# Nanobody design against a dinitrogenase iron-molybdenum cofactor biosynthesis protein

The surface this nanobody covers combines β-strands, neighbouring loops and a C-terminal helix, with both hydrophobic and charged side chains. It belongs to a dinitrogenase iron-molybdenum cofactor biosynthesis protein from Bacteroidota, possibly a single domain of it. All structures here are computed, so every effect on binding is a prediction rather than a measurement.

Target sequence: MIAITSTGNTLLAGIDKYFARCSYFLLFNETDGSHIFIENNCRTAKENAGLLAVDMLLKKGVRKVISGEFGMKVKSVLDEKKIQMILISDINKTINDIITLLKGK

Starting nanobody (VHH): EVQLVESGGGLVQTGDSLRLSCAASGSIFNIFLTAWFRQAPGKQRELVARVIFDDSIYYADFAKVRFTISRDTAKQTVYLQMSSLRPEDTAVYYCAVLDSAGIYWGQGTQVTVSS

Here is the predicted structure of the unmutated complex.
Amino acid sequence: MIAITSTGNTLLAGIDKYFARCSYFLLFNETDGSHIFIENNCRTAKENAGLLAVDMLLKKGVRKVISGEFGMKVKSVLDEKKIQMILISDINKTINDIITLLKGK
Amino acid sequence: EVQLVESGGGLVQTGDSLRLSCAASGSIFNIFLTAWFRQAPGKQRELVARVIFDDSIYYADFAKVRFTISRDTAKQTVYLQMSSLRPEDTAVYYCAVLDSAGIYWGQGTQVTVSS
């Protein structure tokens, strides 16, 4: 399962530059090529939004995360959990641009 | 900036083999994913194969048996070995790269398979 930070809930949305405070996550299933958008309910947390987001993504079986940035605490936890981090600085690309490269069976 | 140059295309006969190459040039960041796509006239561009940095590979169904994606990390080059070519494989073949700076597309190389 790959998670991508998203500014919206459609494939026309862009990659969100924030991990912990992003608006949505797109969850891409590498096995069947399906995807689902989920709202990031962790974004409004007063503390530890990033750690809460990591815990939620782990429970959904996420092993790779694409984002415009990662905070230092989050990087440490993702590394410990052996979740691979993919930083994409070109936030003008759409979610569909990324999904097109990832489409599986 | 990264520039991708595809090569190895051409006119071949049914049953022939071709090896396509995609070489990256310029300033190169860590490559997370490399893919081959193809586009036949009047059709949408379709994924042929991709390789991710952990060596996970995906092939489209039409490619599973006849095509092999590989890479040479030292040369910053990815290959598509195509065998048992058929007229329906006729298309422009594109490589694409996802790295930390974004997505890059090559200009394409034509593959034409005649009877």

Numbering is sequential along each chain and follows no antibody scheme. Each step makes replacements in the binder and is compared with the current lead, initially the starting nanobody.

## 1. S56D

Ser56 lies in CDR2, and its contacts are unknown because the starting nanobody cannot be placed reliably on the target. With aspartate there, predicted binding is much stronger, and S56D enters the lead.

Asp56 rests against target Lys64 and forms a salt bridge with it. That pairing probably helps fix the binder's position, despite the like charge of target Glu30 nearby.

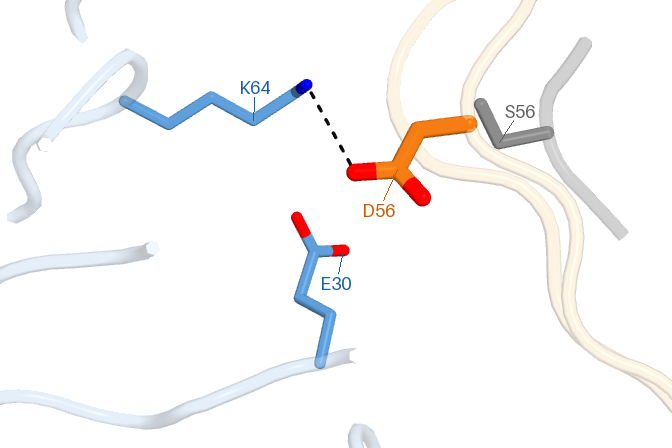
S56D beside target Glu30 and Lys64, with the old side chain in gray, the new one in orange and target residues in blue. In every panel, a dashed line is a polar contact in that particular model; the discussion ignores those that don't recur across predictions.

## 2. F32L and D99M

Phe32 in CDR1 lies against target Ile86, while Asp99 in CDR3 grazes target Ile88. The pair brings a large predicted loss and is dropped.

Leu32 and Met99 keep the same partners. Binder Arg50 gains contact with target Leu102, and binder Ser100 hydrogen-bonds to the backbone of target Leu87. These contacts do not explain the loss.

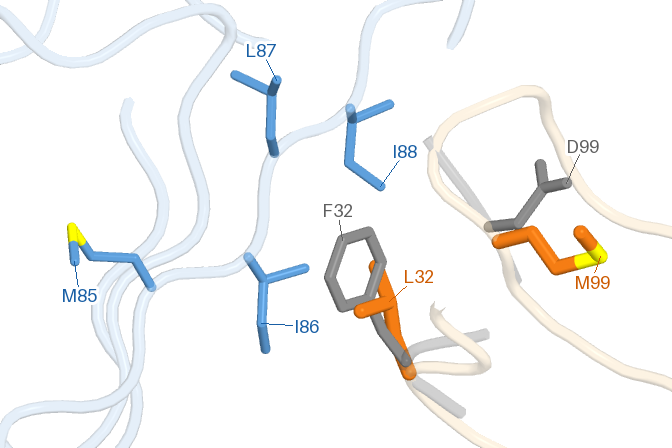
F32L and D99M with target Met85, Ile86, Leu87 and Ile88.

## 3. S100P

Ser100 in CDR3 uses its backbone to hydrogen-bond with target Ser89, including a main-chain pairing. Predicted affinity is essentially unchanged, so the lead keeps serine.

Pro100 preserves these bonds, which suggests that the serine hydroxyl is dispensable.

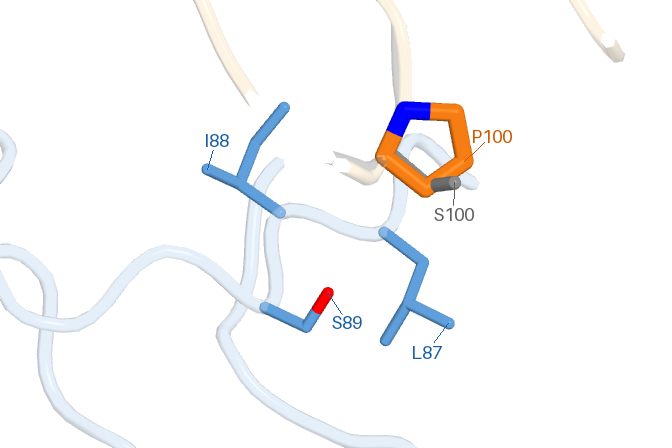
S100P with target Leu87, Ile88 and Ser89.

## 4. R50Y and S100I

Arg50 in CDR2 forms a salt bridge with target Glu30 and a hydrogen bond to the backbone of target Leu102. Ser100 bonds to target Ser89. Predicted binding is far weaker, and neither replacement is kept.

The binder no longer settles into a dependable position. Tyrosine cannot reproduce the salt bridge, a plausible cause, but Ile100 may also contribute.

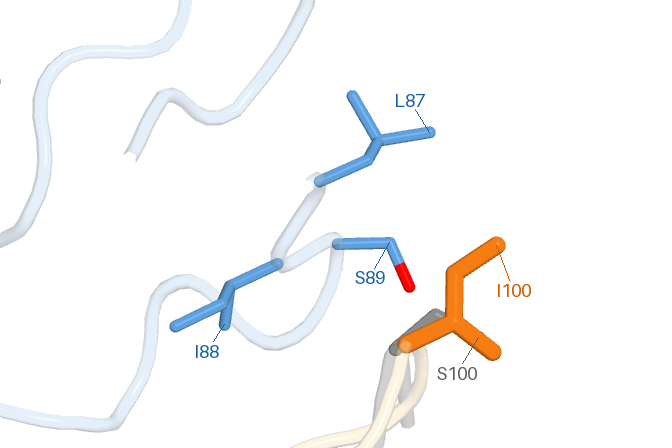
S100I with target Leu87, Ile88 and Ser89.

## 5. A101D and I103F

In CDR3, Ala101 brushes target Ser89 and Asp90, and Ile103 sits against target Lys93, Asp97 and Leu101. Predicted affinity is much lower, and the lead stays as it is.

The modelled complex is too uncertain to assign contacts. A phenyl ring might crowd the target helix, though its effect cannot be separated from that of the added charge.

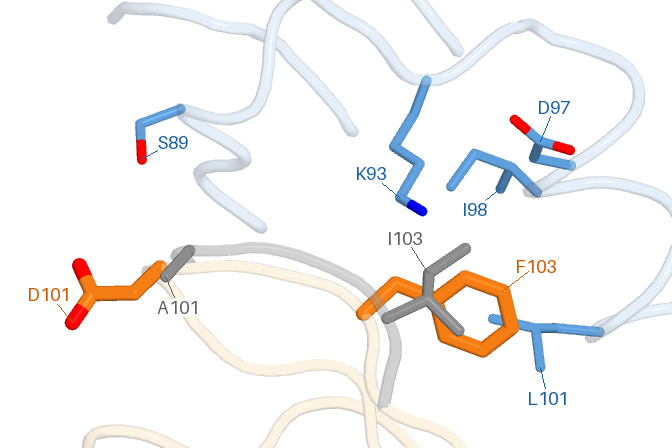
I103F and A101D with target Ser89, Lys93, Asp97, Ile98 and Leu101.

## 6. I52W and A101D

Ile52 in CDR2 contacts only target Lys64, and Ala101 is at the margin of target Ser89 and Asp90. The result is a predicted gain, and both replacements join S56D in the lead.

Trp52 spans target Ile2, Lys64, Ile86 and Leu102, while Asp101 hydrogen-bonds to target Ser89. The broad indole plausibly covers hydrophobic surface that isoleucine cannot reach, but either replacement could be responsible.

Other contacts shift too. Binder Asp54 gains a salt bridge to target Lys64, as binder Phe53 and Asp56 stop packing against that lysine. Binder Phe32 reaches target Ile88, binder Arg50 leans on target Leu102, and binder Leu98 leaves target Ile98.

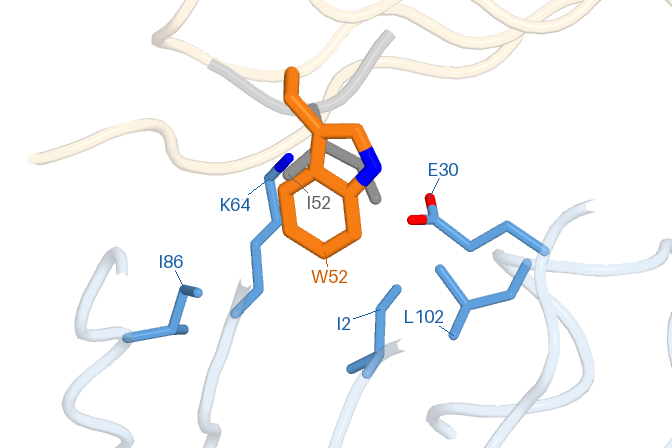
I52W with target Ile2, Glu30, Lys64, Ile86 and Leu102.

## 7. I103D

Ile103 lies against target Lys93, Asp97 and Leu101. Aspartate makes predicted binding weaker and is not adopted.

Asp103 forms a salt bridge with target Lys93 and still touches target Leu101, but sits near the negative target Asp97. Repulsion and reduced hydrophobic cover probably outweigh the new bridge. Elsewhere, binder Leu98 regains target Ile98, and binder Phe32 loses target Ile88.

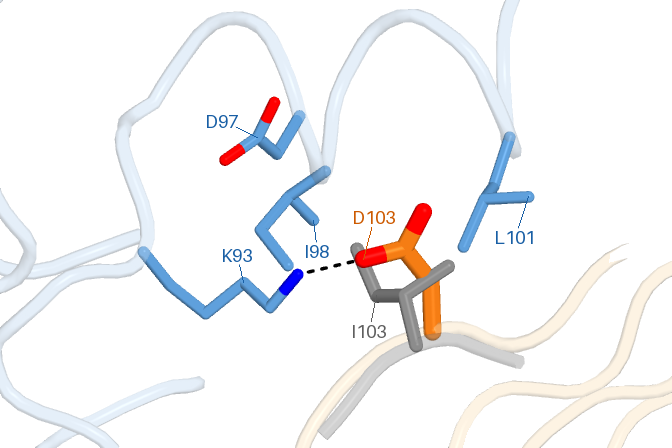
I103D with target Lys93, Asp97, Ile98 and Leu101.

## 8. Y58F

Tyr58 in CDR2 makes only glancing contact with target Glu30. Predicted affinity holds about level, and tyrosine stays.

Phe58 makes the same light contact, so the hydroxyl appears to add little.

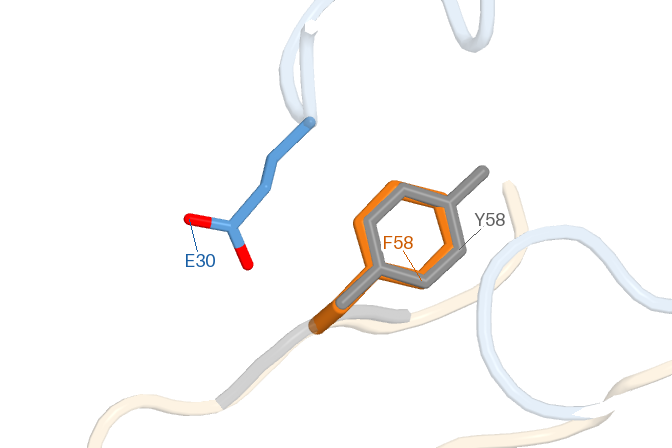
Y58F with target Glu30.

## 9. W52I and I103L

Trp52 covers target Ile2, Lys64, Ile86 and Leu102, and Ile103 meets target Lys93, Asp97 and Leu101. A large predicted loss follows, and both replacements are discarded.

No reliable binding arrangement emerges. Removing the indole and reshaping residue 103 may weaken separate hydrophobic contacts, in unknown proportions.

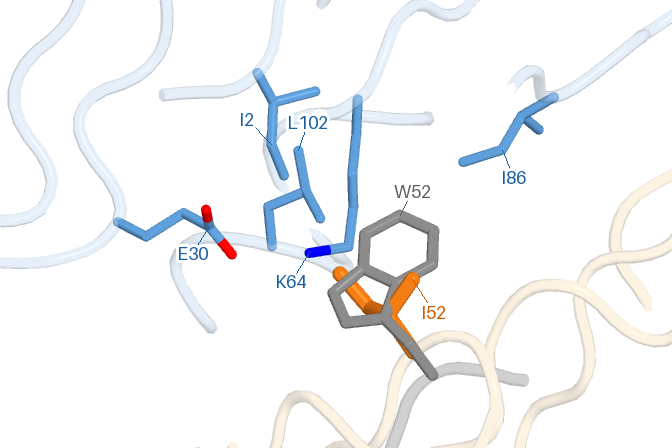
W52I with target Ile2, Glu30, Lys64, Ile86 and Leu102.

## 10. W52I and I57A

Trp52 has the same broad footprint, whereas Ile57 in CDR2 has no consistent target contact. Predicted affinity is far lower, so the current lead stands.

Ile52 reaches only target Lys64, and Ala57 stays off the target. The salt bridges from binder Arg50 to target Glu30 and from binder Asp54 to target Lys64 disappear. Binder Asp55 now pairs with that lysine, and binder Asp56 is no longer near target Glu30. Loss of the tryptophan is the likelier cause, although Ile57 could support the loop's shape.

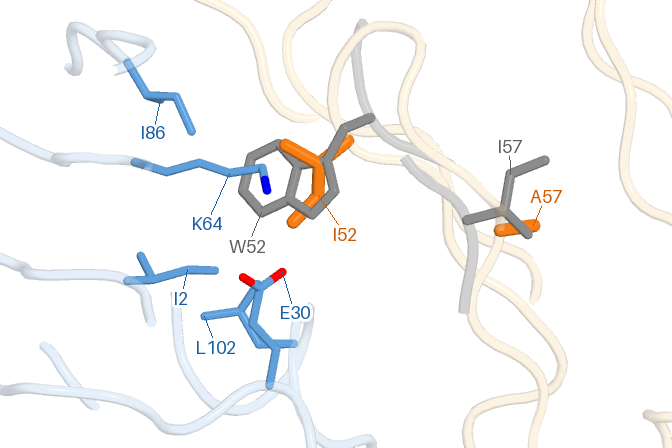
W52I and I57A with target Ile2, Glu30, Lys64, Ile86 and Leu102.

## 11. G102E and I103V

Gly102 in CDR3 skims target Lys93, and Ile103 contacts target Lys93, Asp97 and Leu101. The variant has much weaker predicted binding and is set aside.

Glu102 forms no salt bridge with the lysine, and Val103 retains only target Leu101. New contacts from binder Phe32 to target Leu87 and from binder Leu98 to target Ile98 do not compensate. Valine's shorter reach or the loss of glycine's flexibility could account for the result.

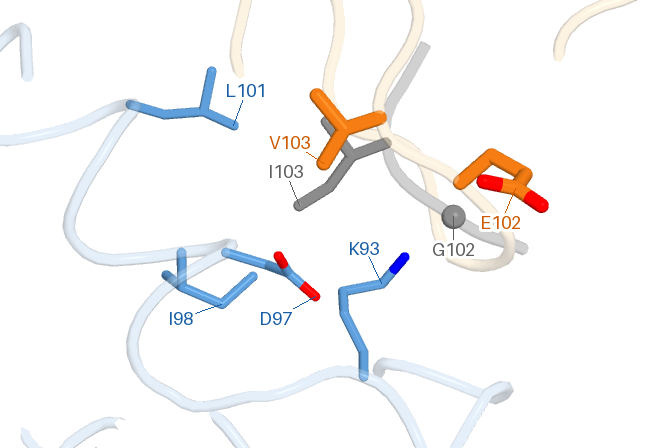
I103V and G102E with target Lys93, Asp97, Ile98 and Leu101.

## 12. F29S

Phe29 in CDR1 has no lasting contact with the target. Predicted affinity is higher with serine, and F29S is carried forward.

Ser29 also stays clear of the target, so contacts offer no explanation. An indirect effect on the shape of CDR1 is possible.

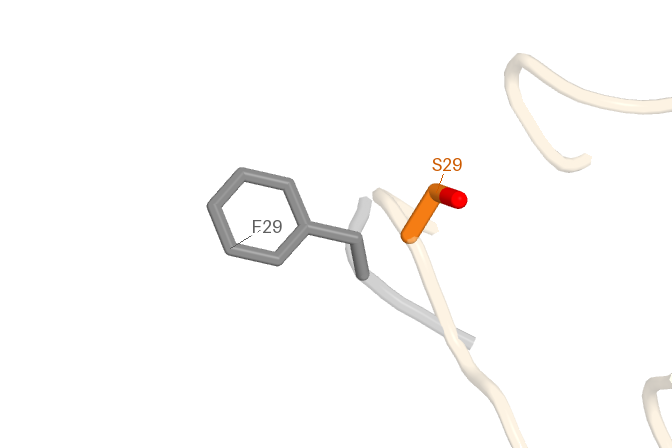
F29S, with no target residue close enough to be drawn.

## 13. D101L

In the current lead, Asp101 only lightly touches target Ser89 and Asp90. Leucine gives a predicted loss, and aspartate is retained.

Leu101 grazes the same residues. This polar edge may suit a hydrophobic side chain poorly, though the contacts show no clear difference.

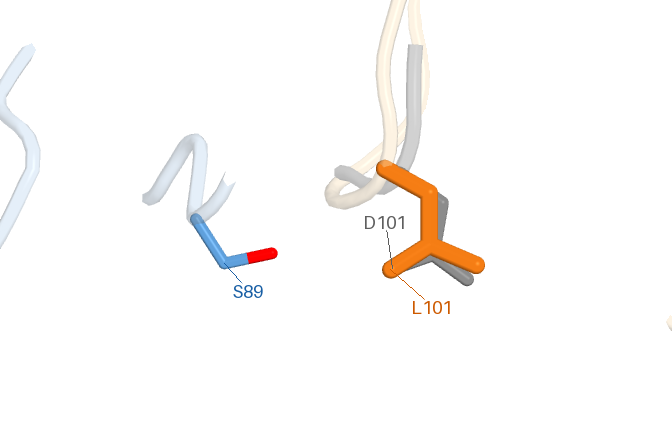
D101L with target Ser89.

## 14. F53V and S100I

Phe53 in CDR2 rests on target Gln84 and Ile86, and the Ser100 backbone bonds to target Ser89. Predicted binding is weaker, and the pair is left out.

Val53 loses target Ile86 and hardly reaches target Gln84. Ile100 keeps the backbone bonds and adds contact with target Leu87, while binder Asp56 again packs against target Lys64. The missing ring is a likely cause, but it is not tested alone.

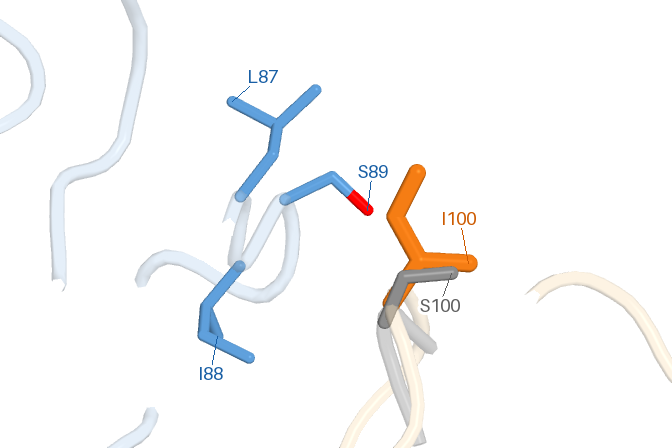
S100I with target Leu87, Ile88 and Ser89.

## 15. S100D

Ser100 is hydrogen-bonded through its backbone to target Ser89. With aspartate, predicted affinity is sharply lower, so serine remains.

The backbone bonds survive. Binder Leu33 gains target Leu101, while binder Ile103 loses target Lys93. Since proline is tolerated here, the trouble may be placing a charge beside the hydrophobic target Leu87 and Ile88.

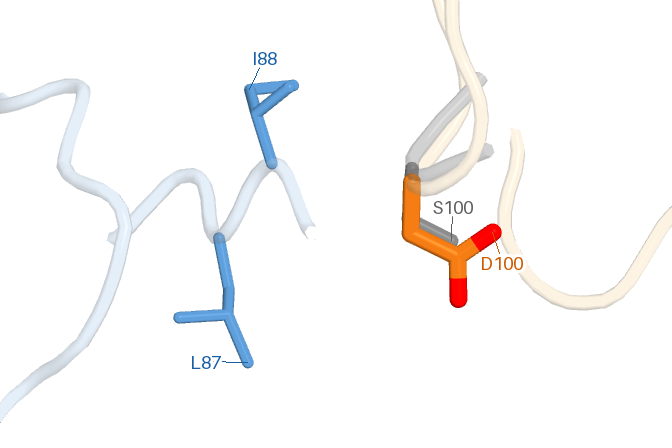
S100D with target Leu87 and Ile88.

## 16. Y58N

Tyr58 just reaches target Glu30. The replacement produces a predicted loss and is not kept.

Asn58 touches the same glutamate just as lightly. Phenylalanine is tolerated, so the aromatic ring may matter, perhaps by supporting nearby binder residues.

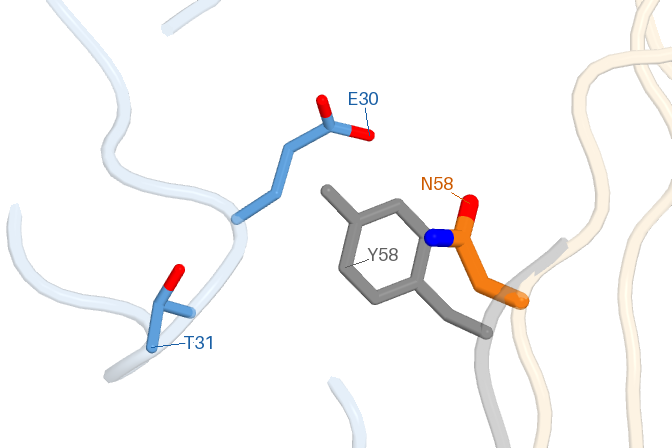
Y58N with target Glu30 and Thr31.

## The final design

The best design overall comes from step 12 and carries F29S, I52W, S56D and A101D. Its predicted binding is far stronger than that of the starting nanobody, and its interface is modelled with confidence.

Final sequence: EVQLVESGGGLVQTGDSLRLSCAASGSISNIFLTAWFRQAPGKQRELVARVWFDDDIYYADFAKVRFTISRDTAKQTVYLQMSSLRPEDTAVYYCAVLDSDGIYWGQGTQVTVSS

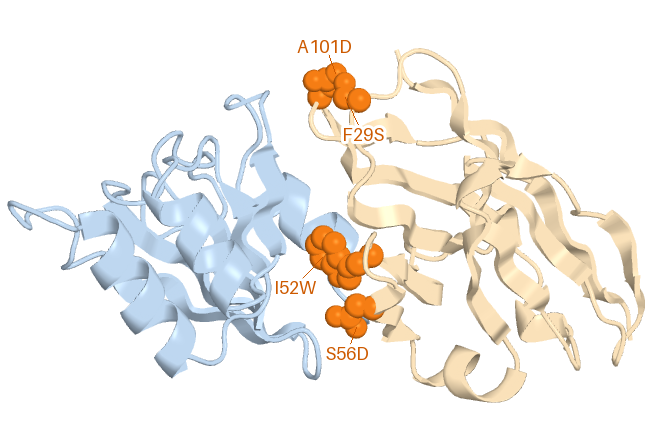
The final complex, with the target in pale blue, the binder in pale orange and side chains that differ from the start as orange spheres.

## What this target wants from a binder

The predictions favor aromatic cover around target Ile86. Binder Trp52 bridges from there to target Ile2, Lys64 and Leu102, supported by binder Phe32 and Phe53. Smaller residues at these positions accompany predicted losses, though always alongside another replacement.

They also favor complementary charges in CDR2: binder Asp54 and Asp56 for target Lys64, and binder Arg50 for target Glu30. Of these, only Asp56 is tested alone.

Along the helix, the models favor hydrophobic side chains. Binder Ile103, Leu98 and framework residues Phe37 and Trp105 gather around target Leu101, while framework Leu47 meets target Lys103 and Gly104. No variant replacing binder Ile103 matches the lead's predicted affinity.

Binder position 100 holds target Ser89 through its backbone and accepts serine or proline. At the margins, the predictions favor an aromatic ring at binder position 58, aspartate over leucine at 101, and serine over phenylalanine at 29. They argue against aspartate at binder positions 100 and 103, even where it creates a salt bridge.